Student: Which surface of the 2'-5' RNA ligase from an unclassified Candidatus Peregrinibacteria is this nanobody meant to cover? I have both sequences, each numbered consecutively, without antibody numbering.

Target: MQKEFCTISLRIPHNFVESTFICLLPSEEDAARLHRTFDALFSIHAFPYIKLPLHITLYFFPESTSKNNADAIGWIQRAGWANKGSIVASTQSVRCFQKNGRDFVYYLPVSSEAILRLHDDLFSKFKHVHADSFDFIPHLSLFYPVRDLTEEEMDSVQKIYKDMASMKFNRLALAVEKKNGTHFLHVQAL

Starting binder: QVQLQESGGGLVQAGGSLRLSCAASGNIFGVFMMGWYRQAPGKERELVASIFRSGSTKYADSVKGRFTISRDNAKNTVYLQMNSLKPEDTAVYYCAAAKVDSPAALSSRFLFDEYWGQGTQVTVSS

Computed backbone of the complex, before any changes:
Amino acid sequence: MQKEFCTISLRIPHNFVESTFICLLPSEEDAARLHRTFDALFSIHAFPYIKLPLHITLYFFPESTSKNNADAIGWIQRAGWANKGSIVASTQSVRCFQKNGRDFVYYLPVSSEAILRLHDDLFSKFKHVHADSFDFIPHLSLFYPVRDLTEEEMDSVQKIYKDMASMKFNRLALAVEKKNGTHFLHVQAL
Amino acid sequence: QVQLQESGGGLVQAGGSLRLSCAASGNIFGVFMMGWYRQAPGKERELVASIFRSGSTKYADSVKGRFTISRDNAKNTVYLQMNSLKPEDTAVYYCAAAKVDSPAALSSRFLFDEYWGQGTQVTVSS
Repeated sequence: MQKEFCTISLRIPHNFVESTFICLLPSEEDAARLHRTFDALFSIHAFPYIKLPLHITLYFFPESTSKNNADAIGWIQRAGWANKGSIVASTQSVRCFQKNGRDFVYYLPVSSEAILRLHDDLFSKFKHVHADSFDFIPHLSLFYPVRDLTEEEMDSVQKIYKDMASMKFNRLALAVEKKNGTHFLHVQAL
Repeated sequence: QVQLQESGGGLVQAGGSLRLSCAASGNIFGVFMMGWYRQAPGKERELVASIFRSGSTKYADSVKGRFTISRDNAKNTVYLQMNSLKPEDTAVYYCAAAKVDSPAALSSRFLFDEYWGQGTQVTVSS
């Protein structure tokens, strides 16, 4: 049986720095469903890709610092108490963000008033540390293609992710992006 | 699009000083870090110093105590003050900027756009 590559590393930028982000994590049930869906896609098409831990980014910090991390963990703890119970979000058809004229990441757009409110609160608290140059688009990244997908591969992505329905998010986390992967500094149940 | 314009390179005697400048222009909202890299002939490009929007700084061990990076926010300009220059500091010095310009960038170690100046030569004679 021929081995297939499951992941390859993206090129690390010359000016790499450890970044952090506050995110929502899907329930174990919905994460398993997403993993099974991707495995089914890959069984049809063996293309090179990168995958990261499943999450929805709520707020990004370009530089990991002790102060920013402590402030973010404090916010997560308070938000966890204020938002007891899982957040349910609806999903839409798979889309792709482009970068430099090529496919960069395939994602599920998500809709939830709770997610928007969490982001607004984070923006009010942290805009002096960092504010993105683009609008907040709630989304769950699925995979990063190493090359542009073919029309056949893209049609399969659309079909396989067609009926993802709603998803449940039951944890807030602070993640740090290191050269060797994503690490969680704090995880809080909702 | 971010454009970076370096200035201040040249020829200097060992023990001397130079001040490099890098002016950023264009779509600079979202730039969170600027800095200096250098490349000597036959060597890989290496970090010299960087400064974050937060004010945090980083230095290569080889330049600590001799080089100082600073920023003038009003001019969108970053400076590298290089004191006690040594022949081994001879290199092309590149200004660099890092920017996050996509929602996809919020989840990864690889998602920064890197912008580079054309470089300025620094030559330190013995």

Tutor: A patch of strands, loops and a little helix, mixing aromatic and charged side chains. The starting binder, our first reference, has no reliable placement there. All structures and outcomes here are computed, not measured.

Student: What does F110G/F112Y do in CDR3?

Tutor: Predicted affinity is about unchanged. One ring goes and another gains a hydroxyl, but the binder still finds no clear position.

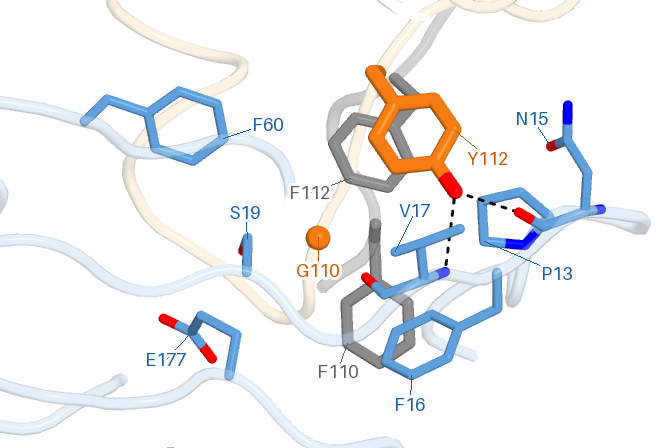
F110G/F112Y near target P13, F16 and F60, with old side chains gray, new ones orange and target residues blue. These views use one predicted model apiece and draw its polar contacts as dashes; the description keeps to bonds found in a majority of the models.

Student: And S102L, in the same loop?

Tutor: It is expected to hurt. Leucine is larger and greasier, but without a trustworthy pose, contacts cannot explain why.

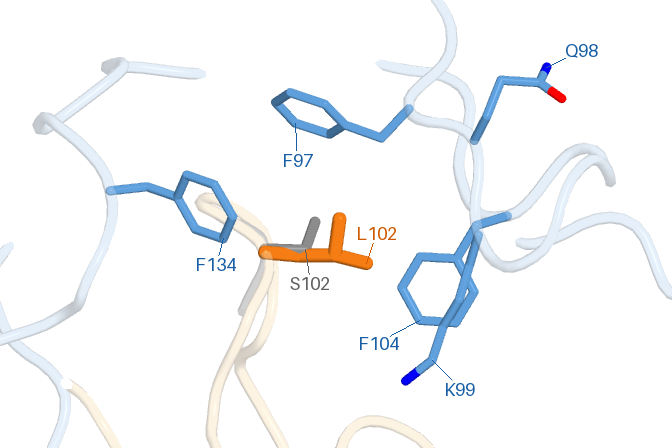
S102L near target F97, K99 and F104.

Student: R53K, in CDR2?

Tutor: That is predicted to be harmless, though no gain. Lysine keeps the positive charge and makes no lasting target contact.

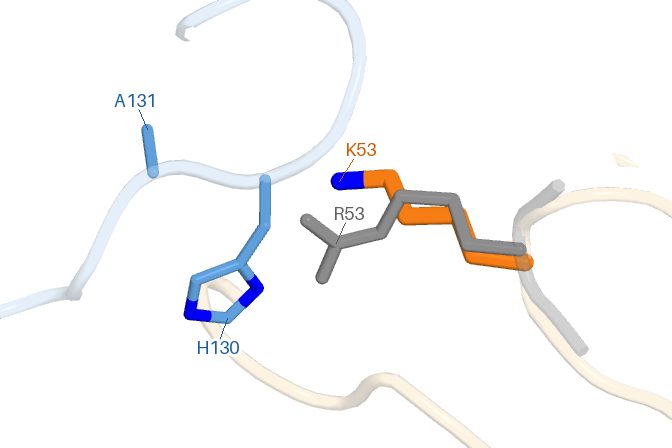
R53K near target H130 and A131.

Student: F52H/S54D in CDR2, with D113N in CDR3?

Tutor: Predicted affinity decreases. An acid arrives in one loop and leaves the other, but the placement stays too uncertain to assign blame.

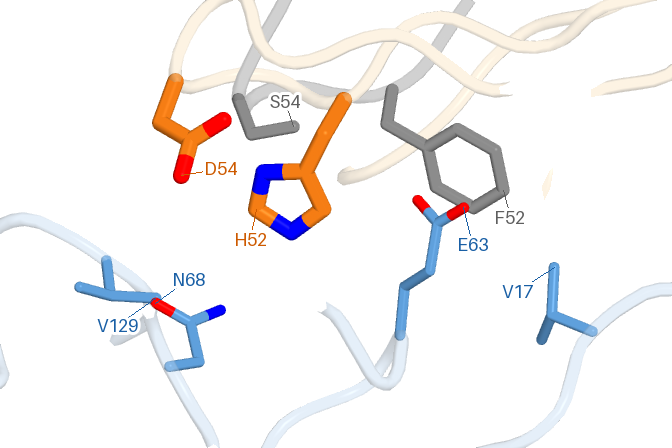
F52H/S54D near target V17 and E63.

Student: M33Y in CDR1, with S102G/R109A in CDR3?

Tutor: This mutant is a poorer predicted binder. It too lacks a settled pose, so the cause is unclear.

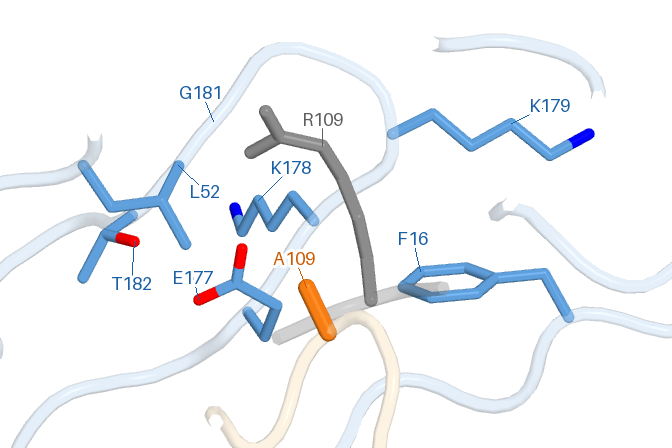
R109A near target E177, K178 and K179.

Student: F29T/S107M, in CDR1 and CDR3?

Tutor: Predicted affinity increases, making this the reference. A defined pose emerges, with binder T29 against target S133, and binder M107 laying its flexible, nonpolar chain on target L52 and Y144. This mutant alone cannot divide the credit.

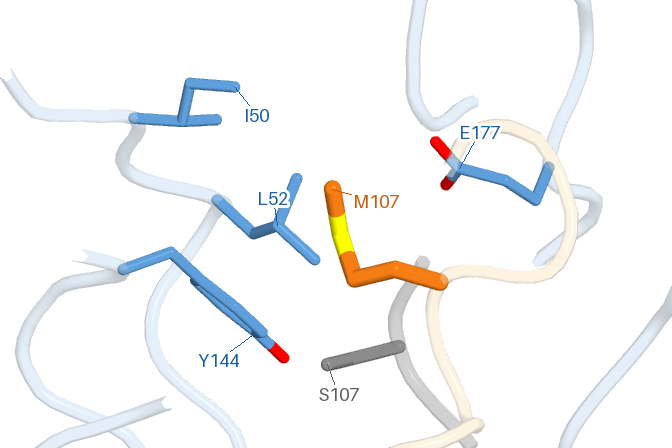
S107M near target L52 and Y144, with the old binder overlaid on the new pose.

Student: What if T29F restores the ring?

Tutor: The binder is far less likely to bind, by the model. The pose dissolves despite M107, so threonine matters here. A ring may be too bulky beside target S133.

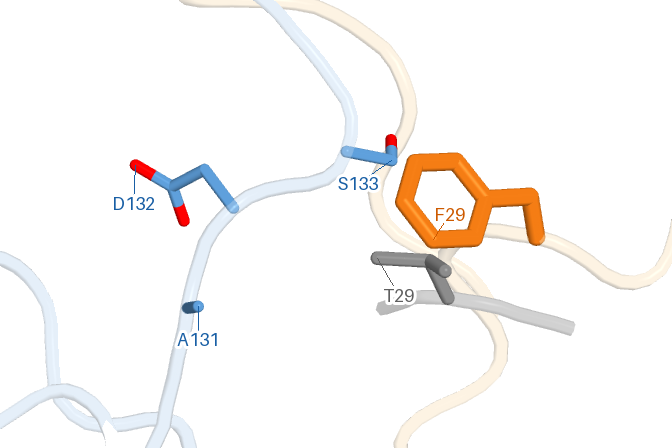
T29F near target A131, D132 and S133.

Student: S56E in CDR2, with F110P/F112W?

Tutor: Predicted affinity falls sharply, and no clear pose survives. Binder S56 hydrogen-bonds to target E63 in the reference, so glutamate might be repelled. But the replaced phenylalanines also have partners: target L10 and I50 for F110, and P13 for F112.

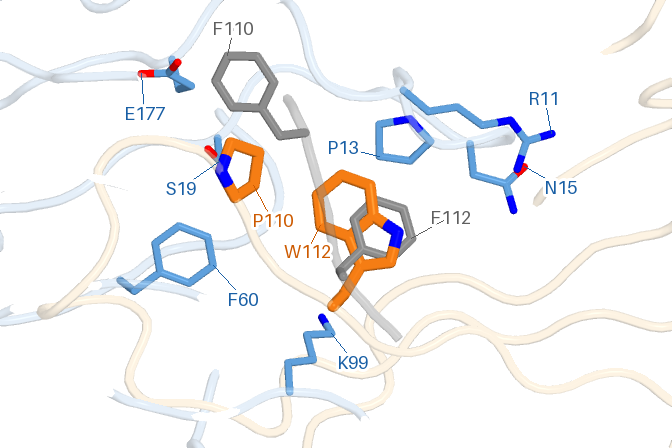
F110P/F112W near target P13 and F60, with the mutant overlaid on the earlier pose.

Student: R53W/R109F/F112E?

Tutor: The combination is predicted to be harmful. Binder R53 only grazes target K127 through A131, and tryptophan finds no stable partner. Position 109 trades a salt bridge with target E177 for packing on L10, while 112 trades target P13 for a salt bridge with R102. Those new contacts, plus a backbone hydrogen bond from binder F110 to target K99, apparently do not compensate.

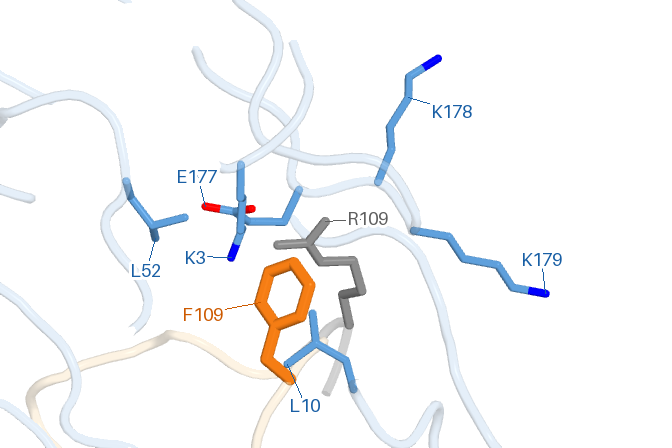
R109F near target L10 and E177, with the old binder overlaid on the new pose.

Student: T29G?

Tutor: Predicted affinity decreases. Glycine hardly reaches target S133, and CDR3 contacts rearrange, with binder V100 losing target P62 and H130. Since phenylalanine also does worse, a small side chain seems to fit best.

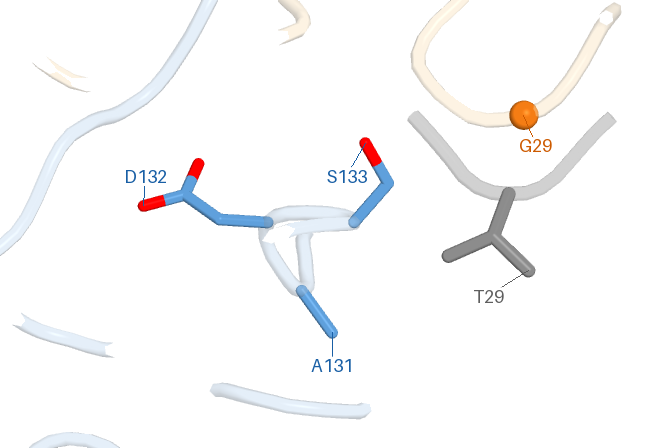
T29G near target D132 and S133.

Student: F32Q, also in CDR1?

Tutor: It is expected to hurt badly. Binder F32 rests on target P62, and with glutamine the pose becomes unreliable. An aromatic face probably suits proline's ring better than a polar amide does.

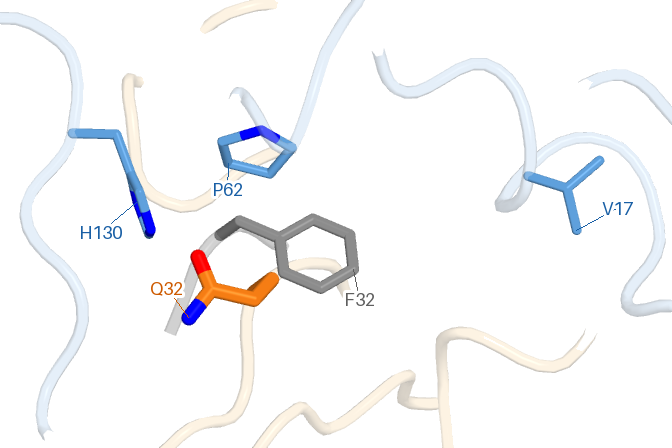
F32Q near target V17, P62 and H130.

Student: S56F?

Tutor: This is a much poorer predicted binder, with no definite placement. Phenylalanine cannot replace serine's hydrogen bond to target E63, and may crowd the site.

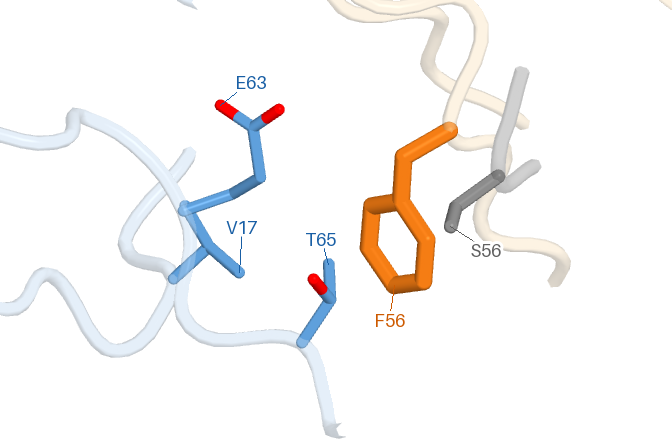
S56F near target V17, E63 and T65.

Student: G30F/F52D, in CDR1 and CDR2?

Tutor: Predicted affinity drops steeply, and the pose is lost. Binder G30 just brushes target H130 and A131, perhaps leaving little room for a ring. Binder F52 lies against target V17 and E63, where aspartate would bring like charges together. Either could be responsible.

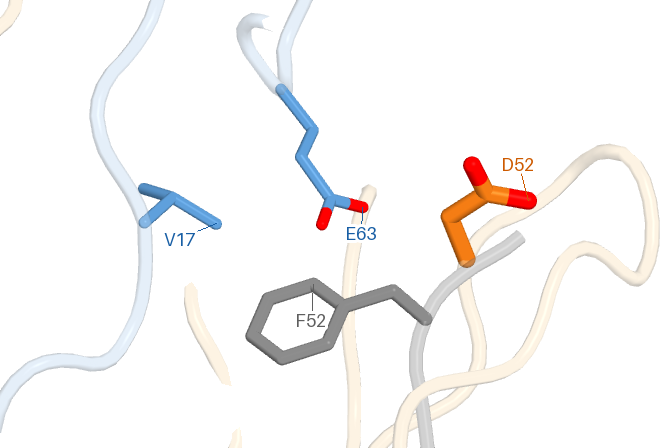
F52D near target V17 and E63.

Student: V100F/D101Y/R109P, all in CDR3?

Tutor: The model makes this mutant much less likely to bind, and cannot place it. In the reference, binder V100 nestles among target F60, P62, H130 and F134, D101 skims target S133 and F134, and R109 pairs with target E177. Crowding, a lost salt bridge or proline's rigidity could each contribute.

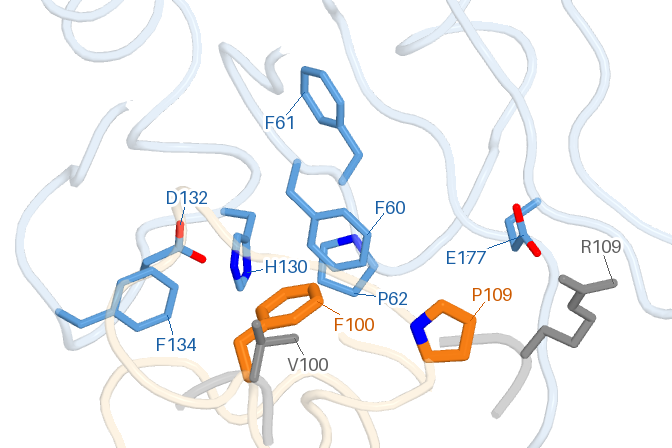
V100F/R109P near target F60, F134 and E177, with the mutant overlaid on the earlier pose.

Student: L106Q, in that loop too?

Tutor: It is predicted to be helpful, and becomes the reference. Leucine touches target T57 and F60. Glutamine keeps F60, adds F134 and hydrogen-bonds to target D132, so its amide seems suited to an aromatic patch with an acidic edge. Binder S108 also gains packing on target E177 and hydrogen bonds to the backbone of V17 and S19.

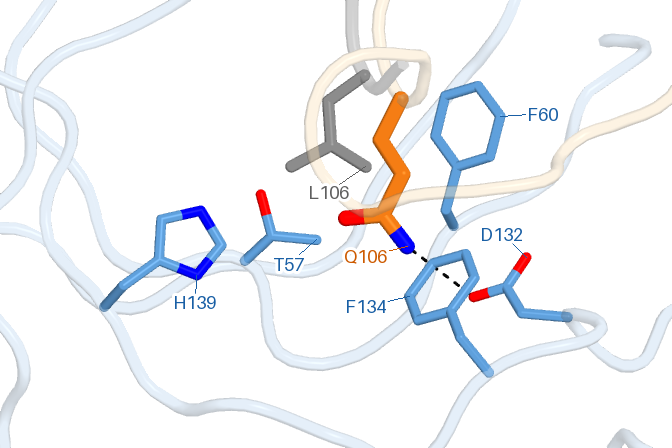
L106Q near target F60, D132 and F134.

Student: A104G/M107S/E114F, again in CDR3?

Tutor: Predicted affinity increases, so these carry forward. Binder 104 loosens its contact with target F104. Position 107 swaps packing on target F21, L52 and E177 for a hydrogen bond to E177, and 114 gives up a salt bridge with target K99 to lie against N15. The binder's own K99 gains a hydrogen bond to target S133. No single mutation can be credited, but methionine is evidently dispensable here.

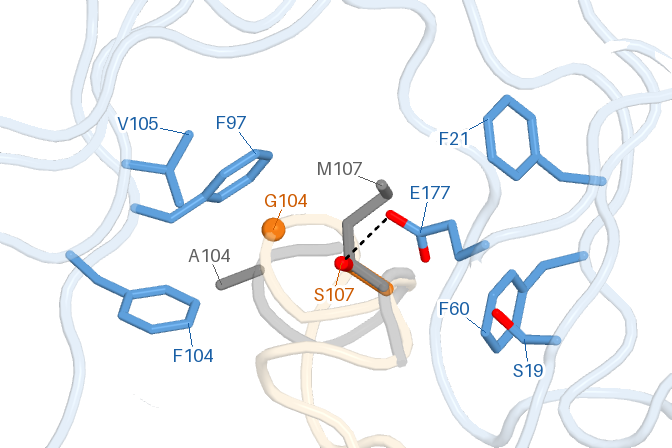
A104G/M107S near target F21, F104 and E177.

Student: V100H/Q106D?

Tutor: Predicted affinity decreases greatly. Histidine keeps valine's packing on target F60 and F134 and takes over the bond to D132. Aspartate leaves those three for target F21, H55 and T57, perhaps repelled by D132. Binder Y37 and S108 lose hydrogen bonds to target N15 and S19, respectively. The two mutations' effects cannot be separated.

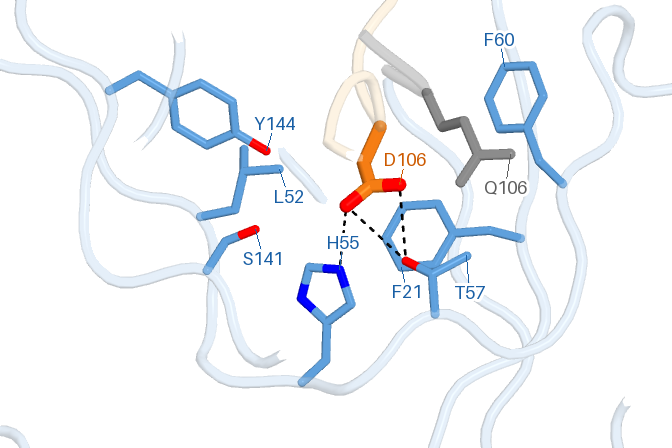
Q106D near target F21, H55 and T57.

Student: F110Y?

Tutor: It is expected to hurt. The pose shifts, and the ring moves from target F104 and Y144 to L10, I12 and F16. Hydrogen bonds from binder Y37 to target N15 and binder S107 to target E177 disappear. The added hydroxyl may fit poorly in the original aromatic site.

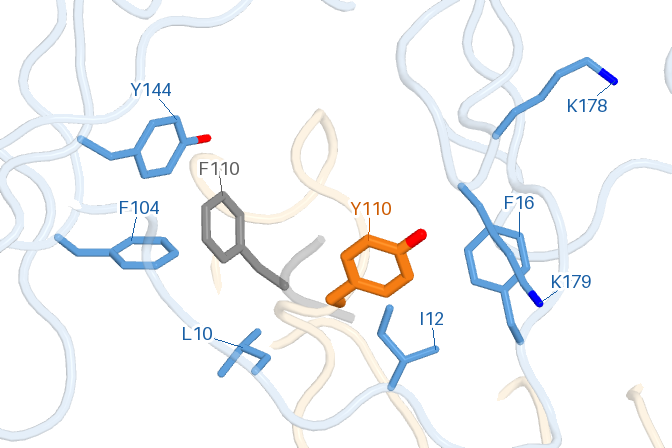
F110Y near target L10, F16, F104 and Y144.

Student: Which design is best overall?

Tutor: The one carrying F29T/A104G/L106Q/E114F, with position 107 back at serine. It is a far better predicted binder than the start, though its modeled interface is only moderately certain.

Final binder: QVQLQESGGGLVQAGGSLRLSCAASGNITGVFMMGWYRQAPGKERELVASIFRSGSTKYADSVKGRFTISRDNAKNTVYLQMNSLKPEDTAVYYCAAAKVDSPGAQSSRFLFDFYWGQGTQVTVSS

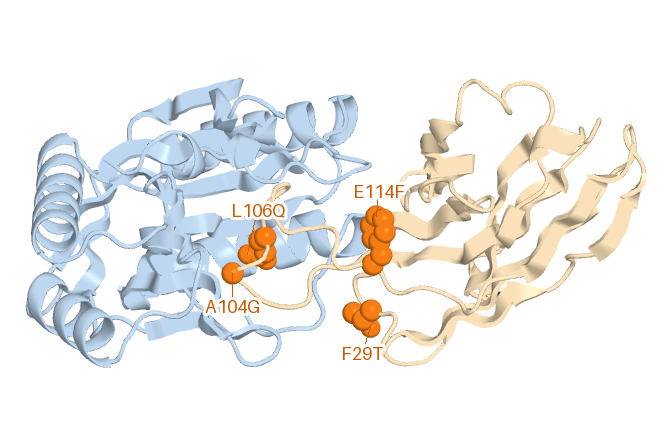
The final complex, target pale blue and binder pale orange, with side chains that differ from the start as orange spheres.

Student: So what does this target want from a binder?

Tutor: The predictions favor a CDR3 that covers the target's aromatic residues and bonds to their polar neighbors. Binder V100 and Q106 meet target F60 and F134, with the glutamine reaching D132, while binder F110 meets target F104 and Y144. Binder serines 107 and 108 hydrogen-bond to target E177, although that need is not tested separately.

Outside CDR3, they favor a small threonine at 29 against target S133, an aromatic ring at 32 on target P62, and a small hydrogen-bond donor at 56 for target E63. They disfavor phenylalanine or glycine at 29, glutamine at 32, phenylalanine at 56 and tyrosine at 110. Acids facing target E63 or D132 also look unfavorable, though that evidence comes only from combined mutations.